Mutations in a nanobody against Thermotoga acyl carrier protein

The target, acyl carrier protein from Thermotoga: MGGLHVERKKLMAKFVEIASEKMGKDLETVDEENTFEELGFDSIDVIDLVMFFEDEFALRIEDEEISKIRKVKDLIDIVIKKLEEIDDEVSEG

The starting nanobody, numbered sequentially along its chain: EVQLVESGGGVVQPGGSLRLSCAASGFISSILIMYWYRQAAGIERELIASIHSDGNTYYVDSVKGRFTISRDNSENTMYLQMNSLRAEDTGLYYCATYIEVDDKLLAVWGQGTLVTVSS

Nothing here comes from an assay; every structure and every effect on binding is a model's prediction.

1. True or false: Y58R, in CDR2, weakens the nanobody's binding. Prediction: true, it weakens. An aromatic ring gives way to a flexible, positive side chain. Neither the starting design nor the mutant is placed reliably on the target, so no contact can be blamed. The start remains the template, the best design so far and the one on which the next mutant is built.

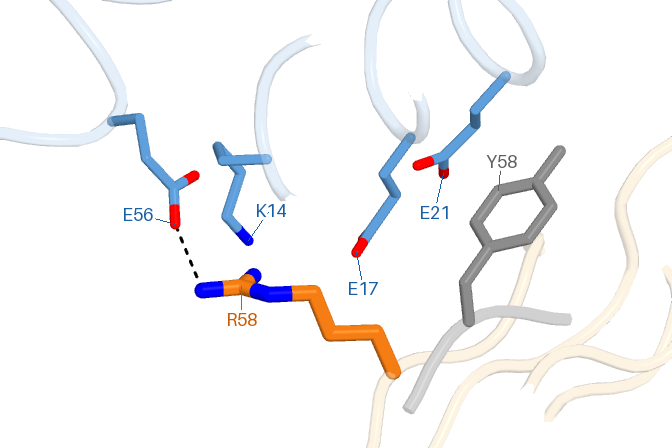
Y58R, with the old side chain in gray, the new one in orange and target residues Lys14, Glu17, Glu21 and Glu56 in blue. Only one of the repeated predictions is pictured each time, with dashes for its possible hydrogen bonds; a bond that most other predictions lack is treated as absent in the text.

2. Assess whether the CDR3 mutant K104E is likely to gain or lose affinity. Prediction: likely to lose it. The charge flips from positive to negative, but with the binding mode uncertain before and after, we cannot say what either charge faces.

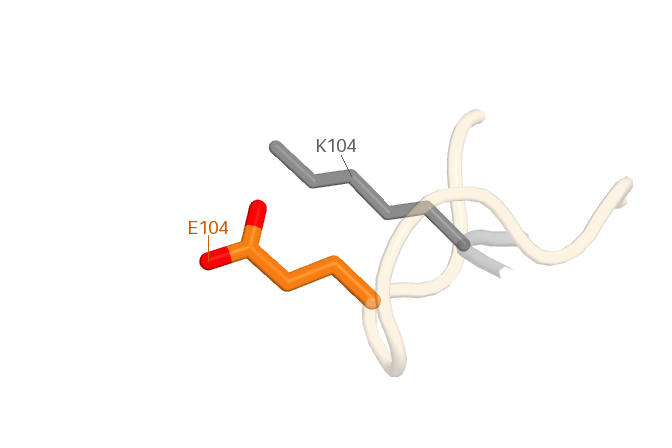
K104E, with the old binder laid onto the new pose and no target residue near enough to draw.

3. If we introduce H52F in CDR2, should we expect the binder to improve? Prediction: no, expect a decline. Phenylalanine keeps a ring but lacks histidine's hydrogen-bonding nitrogens. That loss may matter, although neither complex is defined well enough to show it.

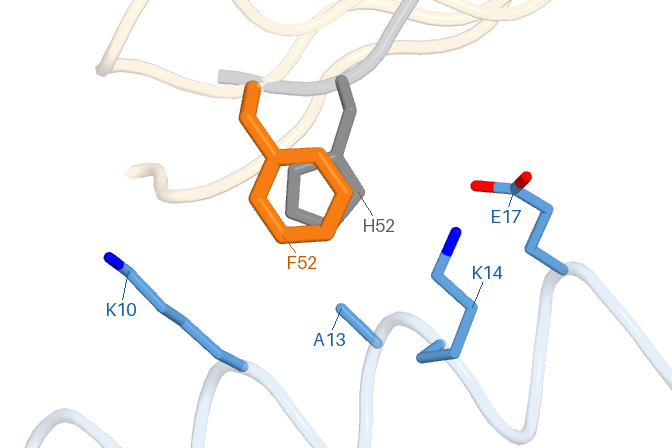
H52F, shown with target residues Lys10, Ala13, Lys14 and Glu17.

4. Would L105H, in CDR3, be a step backward? Prediction: yes, binding worsens. A hydrophobic side chain becomes a polar ring, and the nanobody still has no settled place on the target, which leaves the cause open.

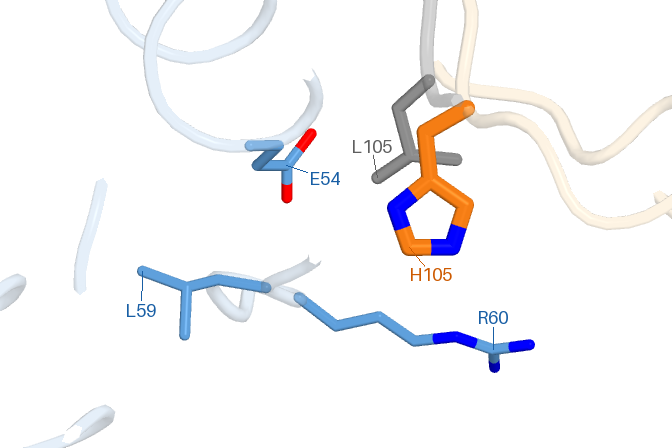
L105H near target Glu54, Leu59 and Arg60, with the old binder overlaid on the new pose.

5. Any binding penalty from L106G, one residue further along CDR3? Prediction: yes, a penalty. Glycine removes the side chain and frees the backbone. A floppier loop is one possible reason, but there are no trustworthy contacts to check it against.

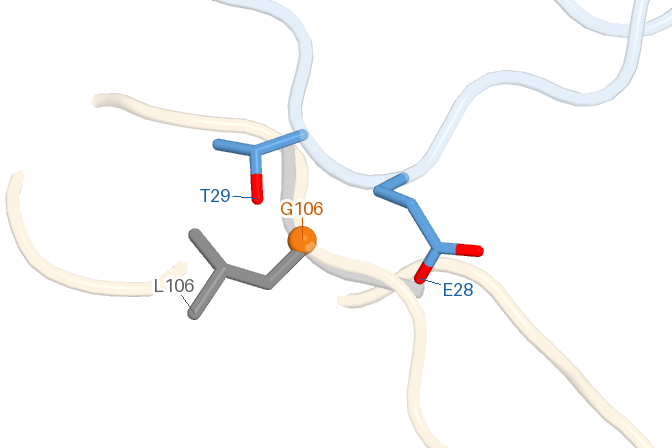
L106G, shown with target residues Glu28 and Thr29.

6. True or false: L105D makes the nanobody a weaker binder. Prediction: true, it becomes weaker. Aspartate puts a short, negative side chain in place of the CDR3 leucine. As with histidine, hydrophobic surface is lost and the docking stays unresolved.

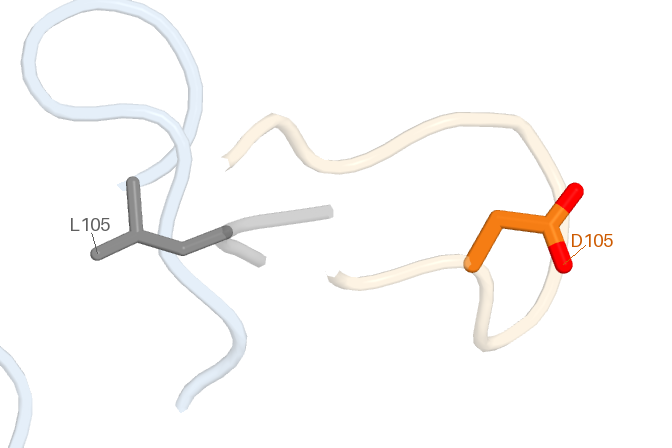
L105D, with the old binder superposed on the new pose and no target residue within drawing range.

7. Assess whether K104D is likely to raise or lower affinity. Prediction: likely to lower it. Both acidic residues now fare worse than lysine at this CDR3 position. Extra negative charge may suit such an acidic target poorly, though no dependable structure backs that inference.

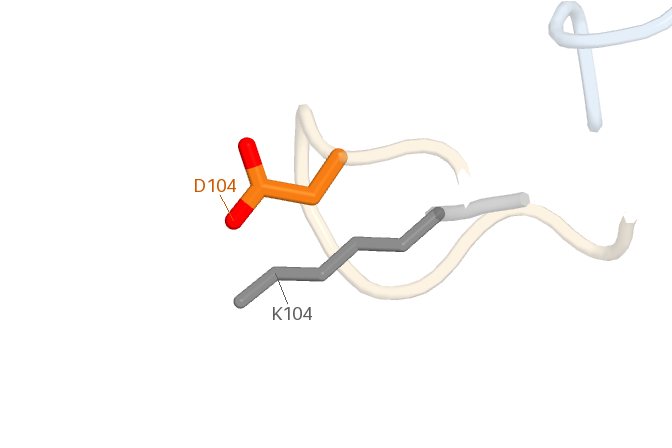
K104D, with the old binder laid onto the new pose and no target residue close enough to appear.

8. If we introduce Y98F in CDR3, should we expect an improvement? Prediction: no, expect a decline. Only a hydroxyl is removed, which suggests that the group is useful. The modelled complexes are too uncertain to identify a partner for it.

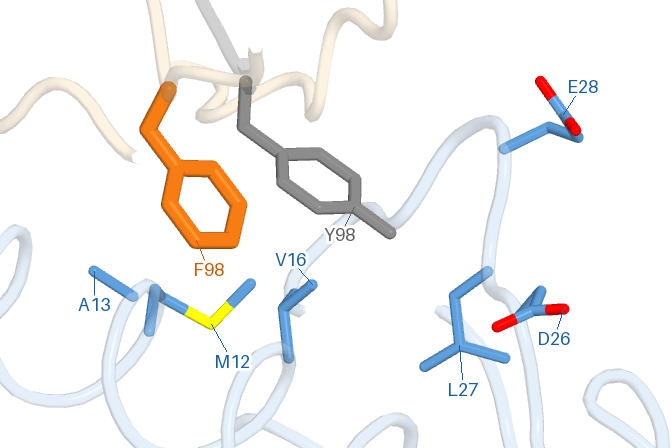
Y98F, shown with target residues Met12, Ala13, Val16, Asp26, Leu27 and Glu28.

9. Would I33V, in CDR1, set this binder back? Prediction: yes, binding worsens. Valine is branched like isoleucine and one carbon smaller. With neither version docked convincingly, contacts offer no explanation.

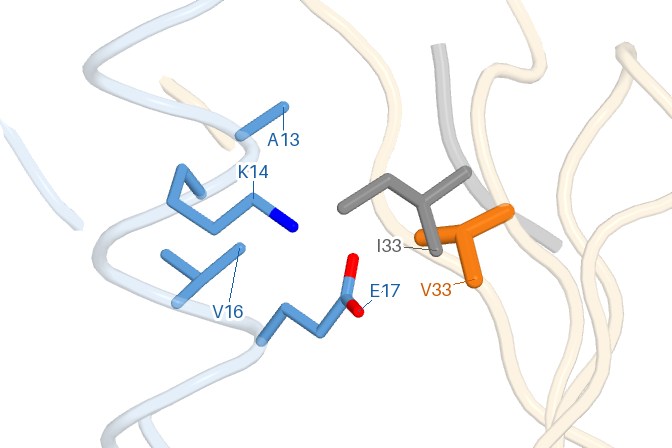
I33V, shown with target residues Ala13, Lys14, Val16 and Glu17.

10. Any binding penalty from L105K? Prediction: yes, there is one. Histidine, aspartate and lysine all fall short of leucine, so this CDR3 position seems to prefer a hydrophobic side chain to a polar one of any charge. The binding mode is still undetermined, and the starting design is still the template.

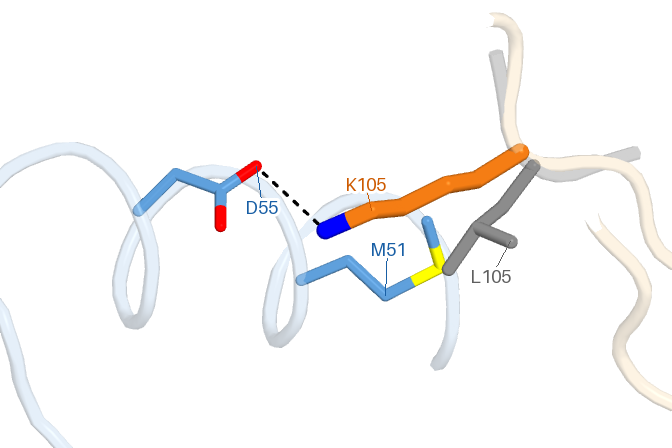
L105K near target Met51 and Asp55, with the old binder overlaid on the new pose.

11. True or false: A107R, in CDR3, makes the nanobody a weaker binder. Prediction: false, it becomes a far stronger one. With alanine there is no reliable complex, whereas with arginine the nanobody takes up a definite position. Binder Arg107 hydrogen-bonds to target Ser20 and rests against target Glu28, with which it also shares a backbone-to-backbone hydrogen bond. Alanine has the same backbone groups, so the gain probably comes from a long, positive side chain that complements this acidic target loop. The mutant becomes the template.

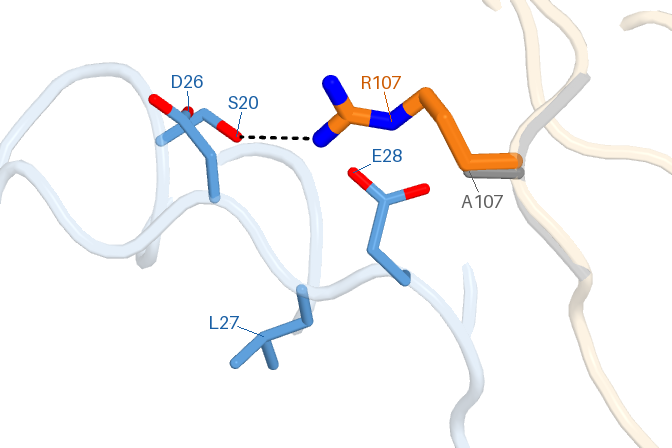
A107R, shown with target residues Ser20, Asp26, Leu27 and Glu28.

12. Assess whether adding S29F, in CDR1, is likely to gain or lose affinity. Prediction: likely to gain it. Neither serine nor phenylalanine keeps a lasting contact with the target, and the differences appear elsewhere. Binder His52 gains a hydrogen bond to target Glu21, and binder Glu100 settles against target Lys9. Meanwhile binder Leu32 leaves target Ala13, and binder Tyr37 loses its hydrogen bond and packing with target Asp26. The effect looks indirect, perhaps because the bulky ring reshapes CDR1. The template is now S29F/A107R.

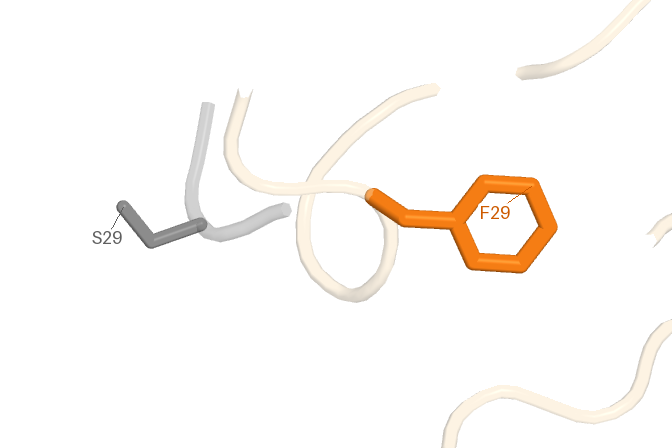
S29F, with the old binder superposed on the new pose and no target residue near enough to draw.

13. If we introduce S30D, next door in CDR1, should we expect the binder to improve? Prediction: no, expect a decline. Ser30 has no regular partner, while Asp30 lies against target Lys9 and forms a salt bridge with it. Three contacts also return, from binder Leu32, Tyr37 and Arg107 to target Ala13, Asp26 and Ser20 respectively. However, binder His52 loses its packing with target Glu17 and its hydrogen bond to target Glu21, and binder Lys104 parts from target Thr29. The new salt bridge may draw the nanobody away from more valuable contacts. The template keeps Ser30.

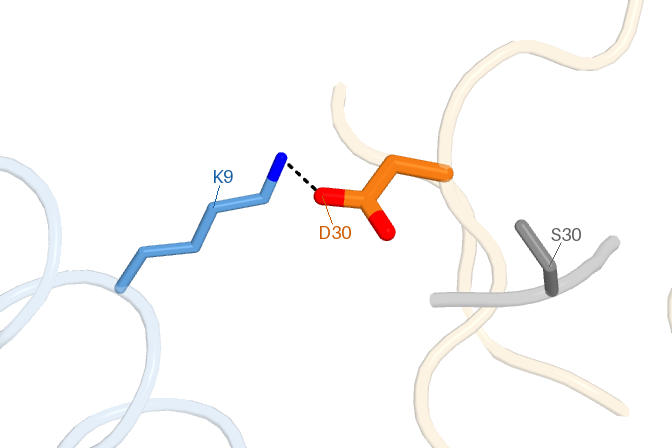
S30D near target Lys9, with the old binder laid onto the new pose.

14. Would R107K be a step backward? Prediction: no, more like standing still. In the template, Arg107 forms salt bridges with target Asp26 and Glu28. Lysine keeps only the first, but retains the packing and backbone hydrogen bond with Glu28. Binder Tyr37 regains its packing and hydrogen bond with target Asp26, binder His52 adds a hydrogen bond to target Glu17, and binder Lys104 loses touch with target Thr29. These changes appear to balance, suggesting that either long, positive side chain will serve. The template is unchanged.

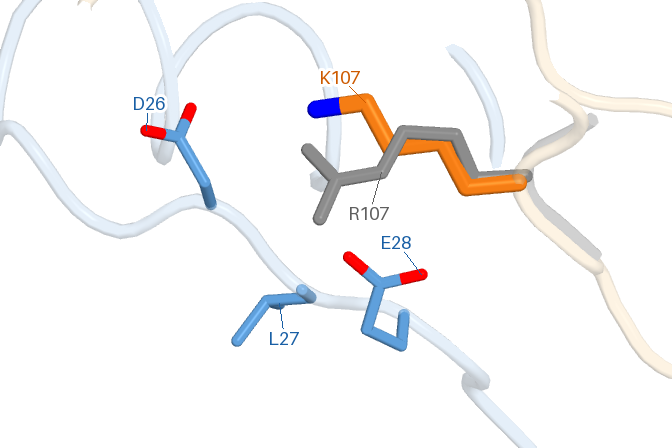
R107K, shown with target residues Asp26, Leu27 and Glu28.

15. Any binding penalty from R107Y? Prediction: yes, a heavy one. Tyrosine cannot replace arginine's salt bridges to target Asp26 and Glu28, and the nanobody no longer finds a well-defined position. Small alanine and bulky tyrosine both do poorly where lysine holds up, so positive charge on a flexible chain probably matters more than size. Arg107 stays.

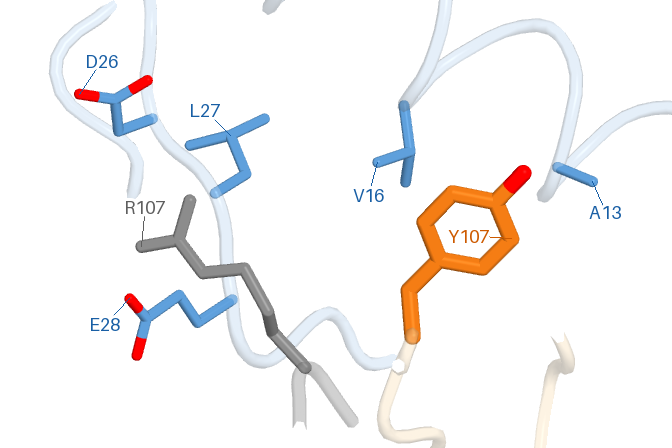
R107Y, shown with target residues Ala13, Val16, Asp26, Leu27 and Glu28.

16. True or false: I33V, made on the S29F/A107R template, weakens binding. Prediction: false, it strengthens it. In CDR1, Ile33 presses against target Glu17, whereas Val33 only grazes it, and binder His52 gains a hydrogen bond to that glutamate. Trimming the nonpolar side chain may give the acid room to meet a polar partner. The same mutation is unfavorable in mutant 9, so its benefit seems to depend on the interface this template provides. Val33 is kept.

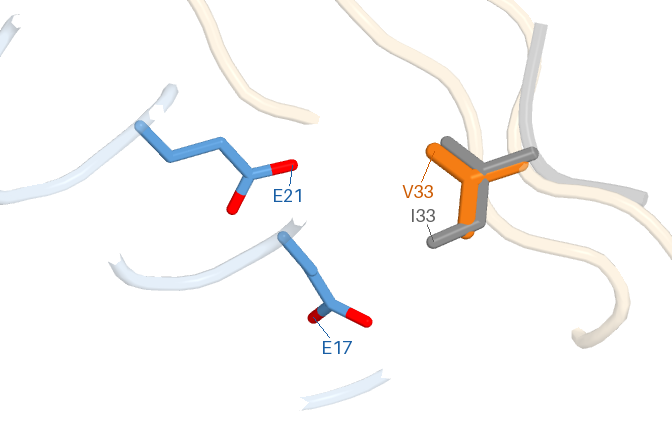
I33V, shown with target residues Glu17 and Glu21.

The best design overall is S29F/I33V/A107R, predicted to bind far better than the start and with a confidently modelled interface.

Its sequence: EVQLVESGGGVVQPGGSLRLSCAASGFIFSILVMYWYRQAAGIERELIASIHSDGNTYYVDSVKGRFTISRDNSENTMYLQMNSLRAEDTGLYYCATYIEVDDKLLRVWGQGTLVTVSS

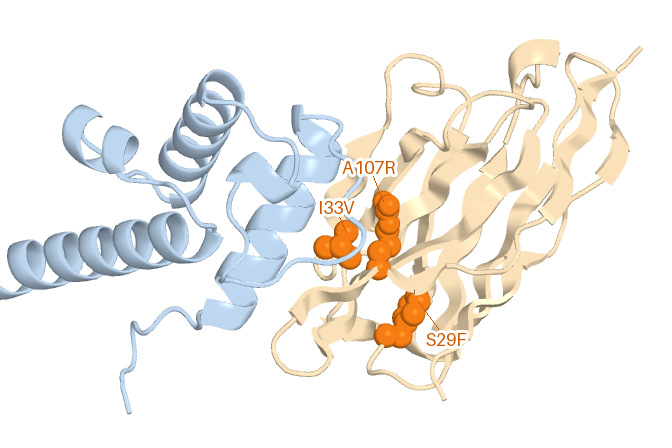
The whole final complex, with the target in pale blue, the binder in pale orange and the side chains of S29F/I33V/A107R as orange spheres.

What, then, does this target want from a binder? Above all, the predictions favor a long, positive side chain at binder position 107, arginine or lysine, facing the target's acidic loop. In the final model Arg107 forms salt bridges with target Asp26 and Glu28 and hydrogen-bonds to the backbones of target Leu27 and Glu28. Binder framework residue Trp109 adds another hydrogen bond to Glu28.

The rest of CDR3 spans that loop and the neighboring helix. A hydrophobic residue is favored at 105, where the binder's leucine lies against target Met12 and Val16 and pairs its backbone with target Val30. Binder Tyr98 touches target Val16 and Leu27 and hydrogen-bonds to the latter's backbone, which may explain the preference over phenylalanine. Binder Lys104 rests on target Thr29 and Asp31, and binder Glu100 forms a salt bridge with target Lys9.

Along the helix, the models favor hydrogen-bond donors for the target's glutamates. Binder His52 bonds to target Glu17 and Glu21, binder Ser50 to Glu21, and binder Tyr58 to the backbone of Glu21, while framework Leu47 sits against target Ser20 and Glu21. In CDR1, phenylalanine at 29 is favored with Arg107 present, and valine at 33 once both are in place.

The predictions argue against alanine or tyrosine at binder position 107, and against aspartate at 30 despite its salt bridge. They also disfavor acids at 104, polar or charged residues at 105, glycine at 106, arginine at 58 and phenylalanine at 52 or 98. Those last cautions come only from the poorly docked starting design, and I33V shows that a mutation's predicted effect can reverse when the template changes.